Student: How does an antibody grip a site where a few hydrophobic side chains lie among lysines, carboxylates and polar loops? The target is a flagellar basal body-associated FliL family protein from Campylobacter.

Target sequence: FHKNYFYSLDPFILNLPQVGRQKYIRCTIELELIKEISLEDFTKISPVIRDTIIQTILAKEIQEIEFSNFKLELQRELVKKINEKLGNKLIK

Starting Fv: VH: QVQLQESGPGLVKPSQTLSLSCTVSGGSISEGLYFWSWIRQYPGKGLEWIGYIFLSSLEDYNPSLKSRITISQHTSENQFSLKLNSVTVADTAVYYCARTEISPDKQNAFDIWGQGTMVTVSS VL: QSVLTQPPSASGSPGQSVTISCTGTSSVDLGYSYVSWYQHHPGKAPKLIISEDNRRSSGVPDRFSGSKSGNTASLTVSGLQAEDEAEYYCSSLDDDFHWVFGGGTKLTVL

Computed backbone of the complex, before any changes:
């Protein structure tokens, strides 16, 4: 019997850095934690998680975003960076 | 100005439980996003991370010590504590408490340390 | 024993530069984890000097600098002064996100 702990972040709308053109990504992110935490505690850490996601996406060049594996590789990178920022293996 | 101070017995007999407290002053242990860690240094040797507590209930421990450690937060006393069971001479060390801050603009690092307390395990 | 490898000692004359290395082992790849550096004078608390590989902590002189290439991080102390004589530790998170420290480097100012 597996326990899964899912927590949702508010949707993201990000302006991609591109000279002469405005491009936007809208995404929704749901996090799966290895441990249950209260909604109150998740609310405390969500700004740090949200900022880490934003900074990671904004650091991407347009060519990287157009690769077919971008979504999977972004997911792997986000898990690593969020856990490193939190100093804990909390997200899977 | 946040400060950390370790307290507890300086001498513990083998097989007993070592109990230490860390008092936080100049700030609240429950405000902000902080990991509260214990770290030790064996005489003449390097530093060893023991474990931390986060959000009063999320703990993690050095695997080599995990079976013997309990770290707890005592919010009303503005303290967190270490219990280390079944001590031996190998647990003789200076014990530090330390803090790691998390924020959007900071990386985890031990930015505030206590002065350390010497614990000797001896008959 | 140490998960991060540091030379046990380093030395330099006043005004010179010294570099202390920190290399990951099989359980820690420093290419995937930030490195922090601590200065420790015996009998005192350790002091954070570098975080995020190369970010100086508040109040740390700019003669302390950090860098990282691949699995090796470096702390450079330029313009050596007598007060720089201390033990220096690198630290990072291992693959299970547990904190590890290097074995420490005793810096002697000649």

Tutor: It has to cover the greasy surface without stranding polar groups away from water or hydrogen-bond partners. All structures and binding effects here are computed, not measured, and may be mistaken. Numbering is sequential along each chain; H: and L: mark the antibody's heavy and light chains, and target residues have no prefix.

Student: H:P104 in CDR-H3 rests against V48 and D51. What does H:P104R do?

Tutor: Predicted binding is about the same, so the starting design stays. Arginine keeps the D51 contact, but both it and H:I102 lose V48. A positive charge near the aspartate may offset the lost packing.

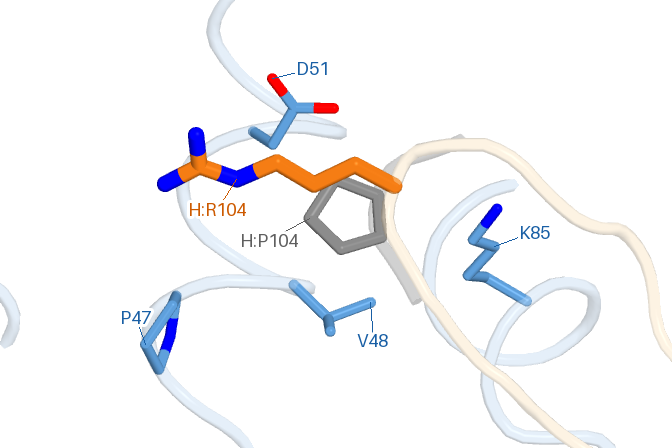
H:P104R near V48, D51 and K85, with the old side chain gray, the new one orange and target residues blue. Throughout, dashed lines are the polar contacts of just the one model drawn; the text counts only contacts that most of the models share.

Student: H:F54 in CDR-H2 touches I45. What about H:F54Y?

Tutor: The mutation is predicted to improve binding, making this the best design so far. Tyrosine lies against L86 and hydrogen-bonds to its backbone, while H:Y52 switches its N88 hydrogen bond to that residue's backbone. The added hydroxyl probably helps by satisfying a main-chain polar group.

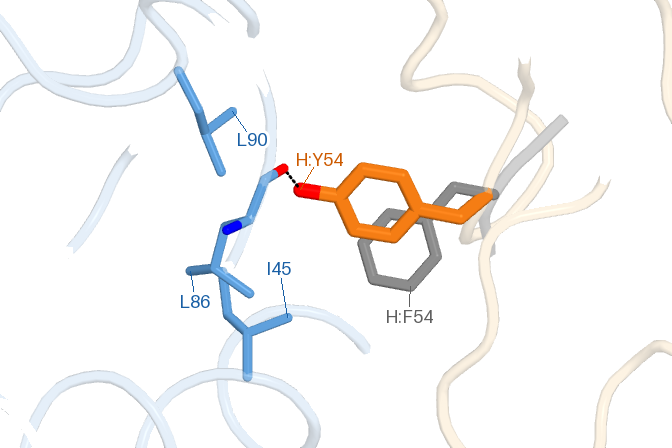
H:F54Y beside I45, L86 and L90.

Student: With H:Y54 in place, H:L33 in CDR-H1 contacts I45. How does H:L33T fare?

Tutor: It is predicted to weaken binding greatly. The variant cannot be placed reliably on the target, so its contacts are unknown. Threonine may be too short and polar to cover I45.

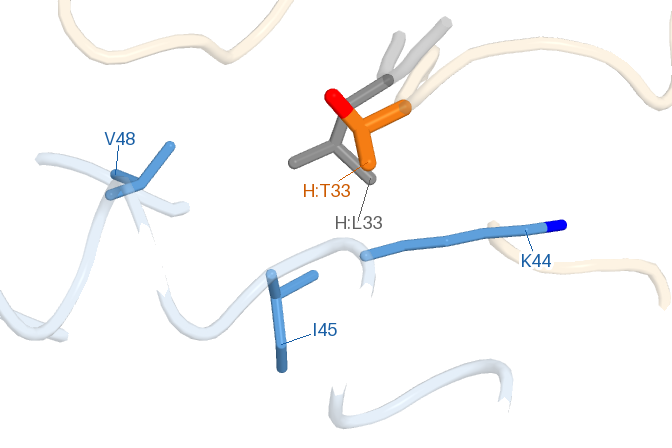
H:L33T with K44, I45 and V48.

Student: Suppose H:P104R is made in the H:Y54 design, where the proline still meets V48 and D51?

Tutor: The modelled interface deteriorates sharply, leaving no trustworthy arrangement to inspect. The same mutation is neutral with H:F54, so the tyrosine may position the antibody in a way that leaves less room for arginine.

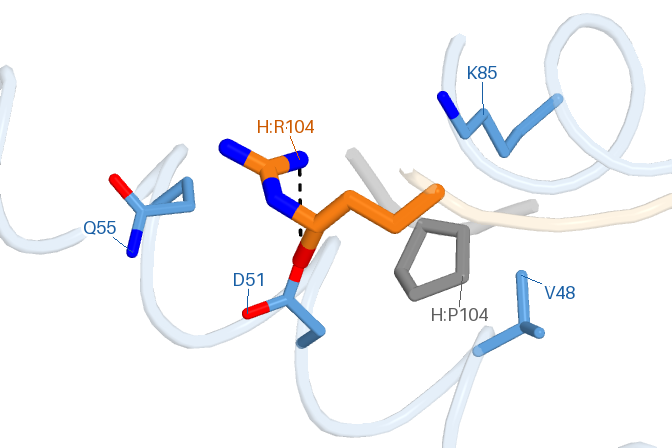
H:P104R among V48, D51, Q55 and K85.

Student: Consider H:S103V, H:P104S and L:L93F together. The H:S103 backbone hydrogen-bonds to K85, H:P104 covers V48 and D51, and L:L93 in CDR-L3 grazes E84.

Tutor: This variant is predicted to impair binding severely, and its binding geometry is uncertain. Losing proline could loosen CDR-H3, or the larger side chains could crowd their neighbors, but the effects cannot be separated.

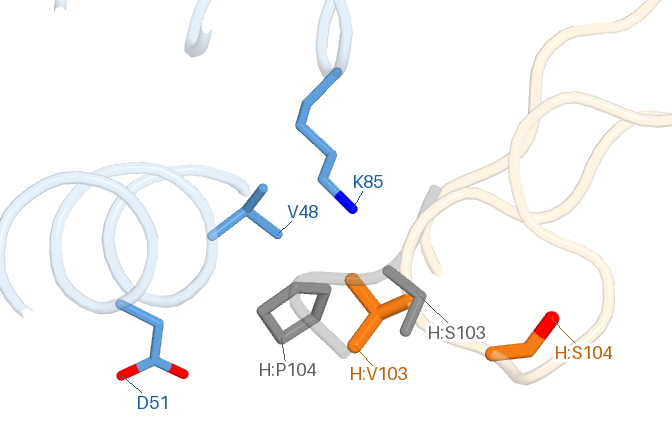
H:P104S and H:S103V overlaid on the earlier design's pose, near V48, D51 and K85.

Student: H:L33I swaps the leucine against I45 for its isomer. What happens?

Tutor: Predicted binding weakens greatly, so leucine stays. There is no dependable model of the new contacts. Isoleucine, like threonine, branches next to the backbone, a shape that may fit poorly among the present neighbors.

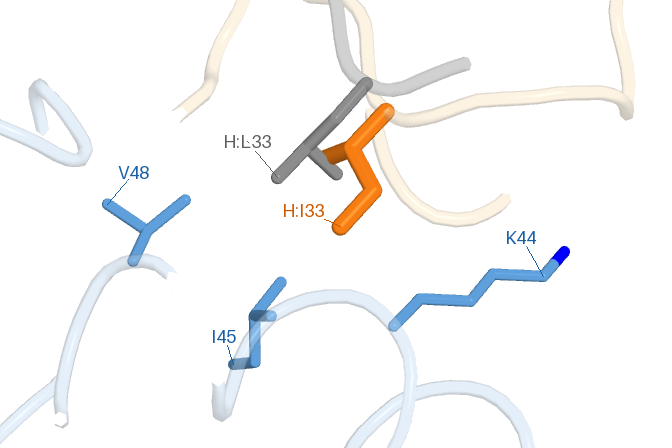
H:L33I beside K44, I45 and V48.

Student: What about H:L58I, H:D60E and L:F97Y? In CDR-H2, H:L58 touches K35, I37 and L90, and H:D60 hydrogen-bonds to N88. In CDR-L3, L:F97 lies across K80, N83, E84 and N88.

Tutor: Together they are predicted to impair binding and are dropped. H:I58 keeps only I37, H:E60 makes no lasting contact, and L:Y97 trades K80 for K89. The CDR-H2 losses are a plausible cause, though no mutation is isolated.

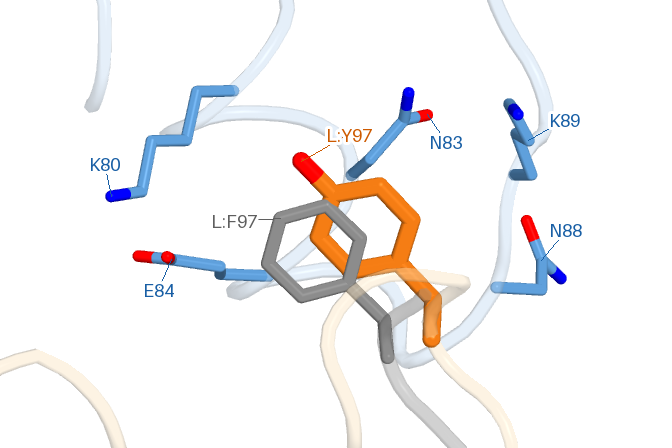
L:F97Y with K80, N83, E84, N88 and K89.

Student: H:I102 in CDR-H3 sits against V48. What follows from H:I102T?

Tutor: The modelled interface deteriorates badly, and the antibody's placement becomes unclear. Threonine keeps the branching but is smaller and carries a hydroxyl, which probably suits the nonpolar valine poorly.

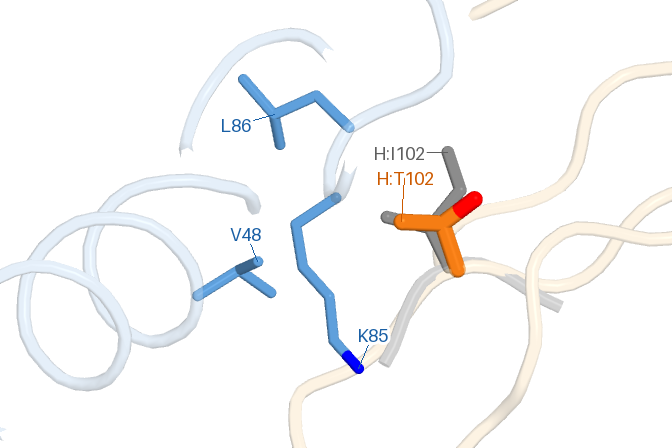
H:I102T near V48, K85 and L86.

Student: Take H:L33I, H:Q107E and L:F97G. H:L33 meets I45, H:Q107 in CDR-H3 brushes E84 and K85, and L:F97 spans K80, N83, E84 and N88.

Tutor: The combination is predicted to weaken binding greatly, with no credible bound structure. Glycine removes a broad aromatic contact, and glutamate might repel E84. However, H:L33I alone already causes a large predicted loss in this background, so neither can be singled out.

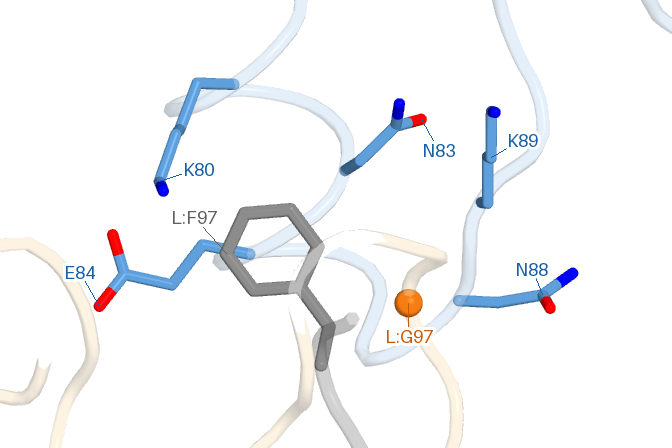
L:F97G beside K80, N83, E84, N88 and K89.

Student: And H:D60E, H:I102L and H:S103V? H:D60 hydrogen-bonds to N88, H:I102 contacts V48, and the H:S103 backbone bonds to K85.

Tutor: Binding is predicted to be severely impaired, so H:F54Y remains the only mutation kept. The new contacts are too uncertain to explain the loss. Each mutation alters reach or shape, and any could contribute.

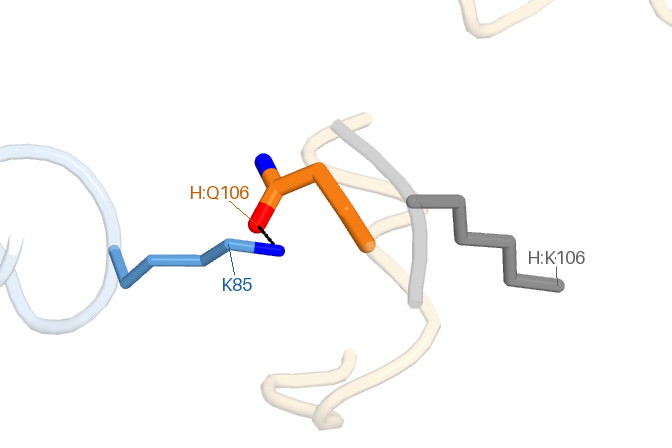
H:K106Q and K85.

Student: H:K106 in CDR-H3 also hydrogen-bonds to K85 through its backbone. What does H:K106Q do?

Tutor: It is predicted to weaken binding, and lysine stays. Glutamine only skims K85, the hydrogen bond disappears, and H:Y54 loses its packing against L86. The side chain may influence how the loop presents its backbone.

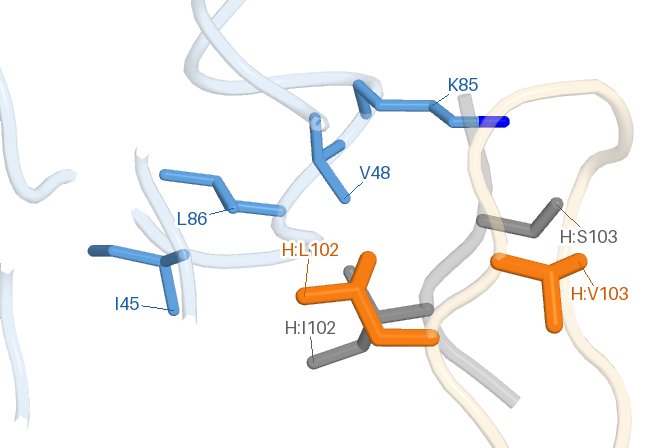
H:I102L and H:S103V near I45, V48, K85 and L86.

Student: What about H:L33I and H:F35L in CDR-H1, with the reversion H:Y54F? H:L33 touches I45, H:F35 covers L86 and G87, and H:Y54 both contacts L86 and bonds to its backbone.

Tutor: The modelled interface improves, and this becomes the best design so far. H:I33 touches K44 and I45, H:L35 meets G87 and N88, and H:F54 lies against N88. The H:G32 and L:Y34 backbones gain hydrogen bonds to K44 and E84 respectively, and H:I102 reaches L86, although losses include the H:E59 salt bridge with K35. Since H:L33I alone fares so poorly, one or both accompanying mutations probably let it fit.

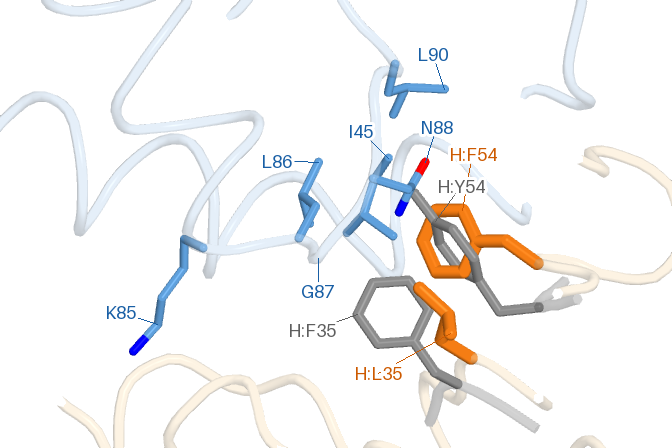
H:F35L and H:Y54F around I45, L86, G87 and N88.

Student: From there, consider H:L55M, H:Q107Y and H:N108E. H:L55 in CDR-H2 contacts D41 and I45. In CDR-H3, H:Q107 has no persistent partner, and H:N108 hydrogen-bonds to the E84 backbone.

Tutor: This set is predicted to impair binding and is not kept. Methionine retains both contacts, tyrosine finds no steady partner, and H:E108 loses the hydrogen bond, though H:E59 regains its salt bridge. A carboxylate cannot donate to a backbone carbonyl and may repel E84, making H:N108E a plausible but unproven cause.

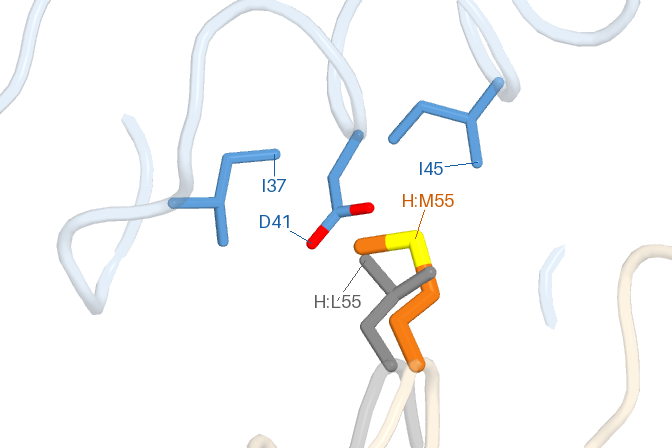
H:L55M with I37, D41 and I45.

Student: L:S33 in CDR-L1 lightly touches E84. How does L:S33N fare?

Tutor: Predicted binding is essentially unchanged, so serine stays. Asparagine makes fuller contact with E84, but that may only repay the cost of displacing water from polar groups.

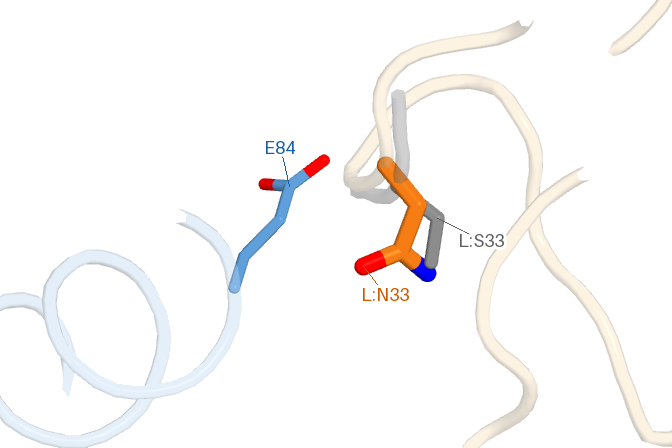
L:S33N next to E84.

Student: What does H:N108P do, replacing the asparagine that bonds to the E84 backbone?

Tutor: It is predicted to strengthen binding and is kept. Proline gives up the hydrogen bond but nestles against E84, K85 and G87, while the L:Y32 backbone gains a bond to K80. The ring probably supplies a close fit and may steady CDR-H3.

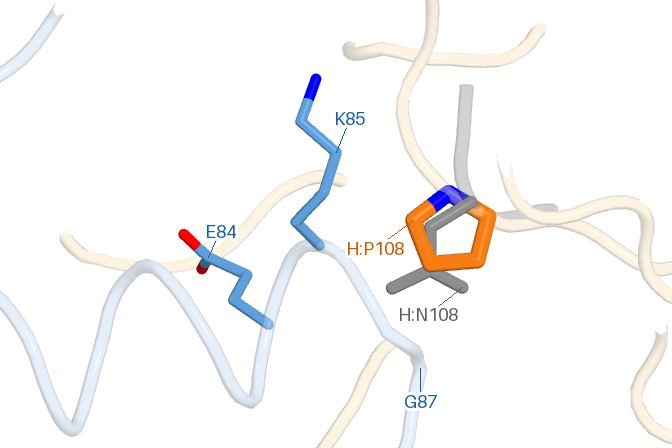
H:N108P beside E84, K85 and G87.

Student: Which design is best overall?

Tutor: The one carrying H:L33I, H:F35L and H:N108P, with H:F54 as at the start. Its predicted binding is far better than the starting design's, though confidence in the modelled interface is only moderate.

Final Fv: VH: QVQLQESGPGLVKPSQTLSLSCTVSGGSISEGIYLWSWIRQYPGKGLEWIGYIFLSSLEDYNPSLKSRITISQHTSENQFSLKLNSVTVADTAVYYCARTEISPDKQPAFDIWGQGTMVTVSS VL: QSVLTQPPSASGSPGQSVTISCTGTSSVDLGYSYVSWYQHHPGKAPKLIISEDNRRSSGVPDRFSGSKSGNTASLTVSGLQAEDEAEYYCSSLDDDFHWVFGGGTKLTVL

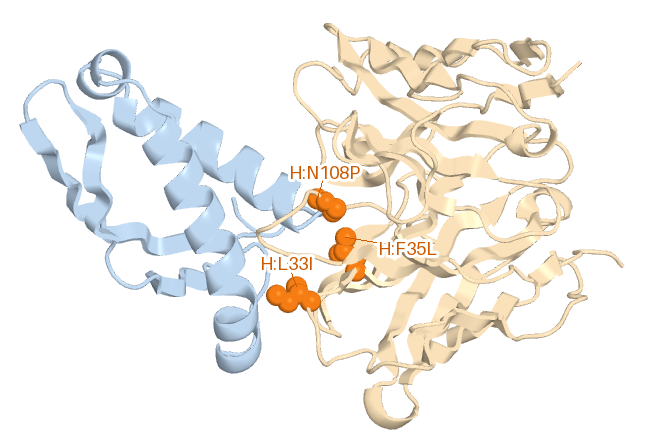
The final complex, with the target pale blue, the antibody pale orange and side chains that differ from the start as orange spheres.

Student: So what does this target want from a binder?

Tutor: The predictions favor nonpolar side chains over its hydrophobic residues: H:I33 and H:L55 on I45, H:I102 on V48 and L86, H:P104 on V48, and H:L58 on I37. Along the stretch from K80 to K89, they favor close packing by H:L35 and H:P108, alongside the aromatic rings of H:Y52, H:F54 and L:F97. The target's lysines are met largely by antibody backbone, with hydrogen bonds to K44, K80 and K85, while H:E59 pairs with K35.

They argue against threonine at H:33 or H:102, glutamine at H:106 and, less certainly, an acid at H:108. No replacement tried for H:P104 helps. They also favor choosing H:33, H:35 and H:54 as a group, because a side chain that fits with one set of neighbors can fit poorly with another.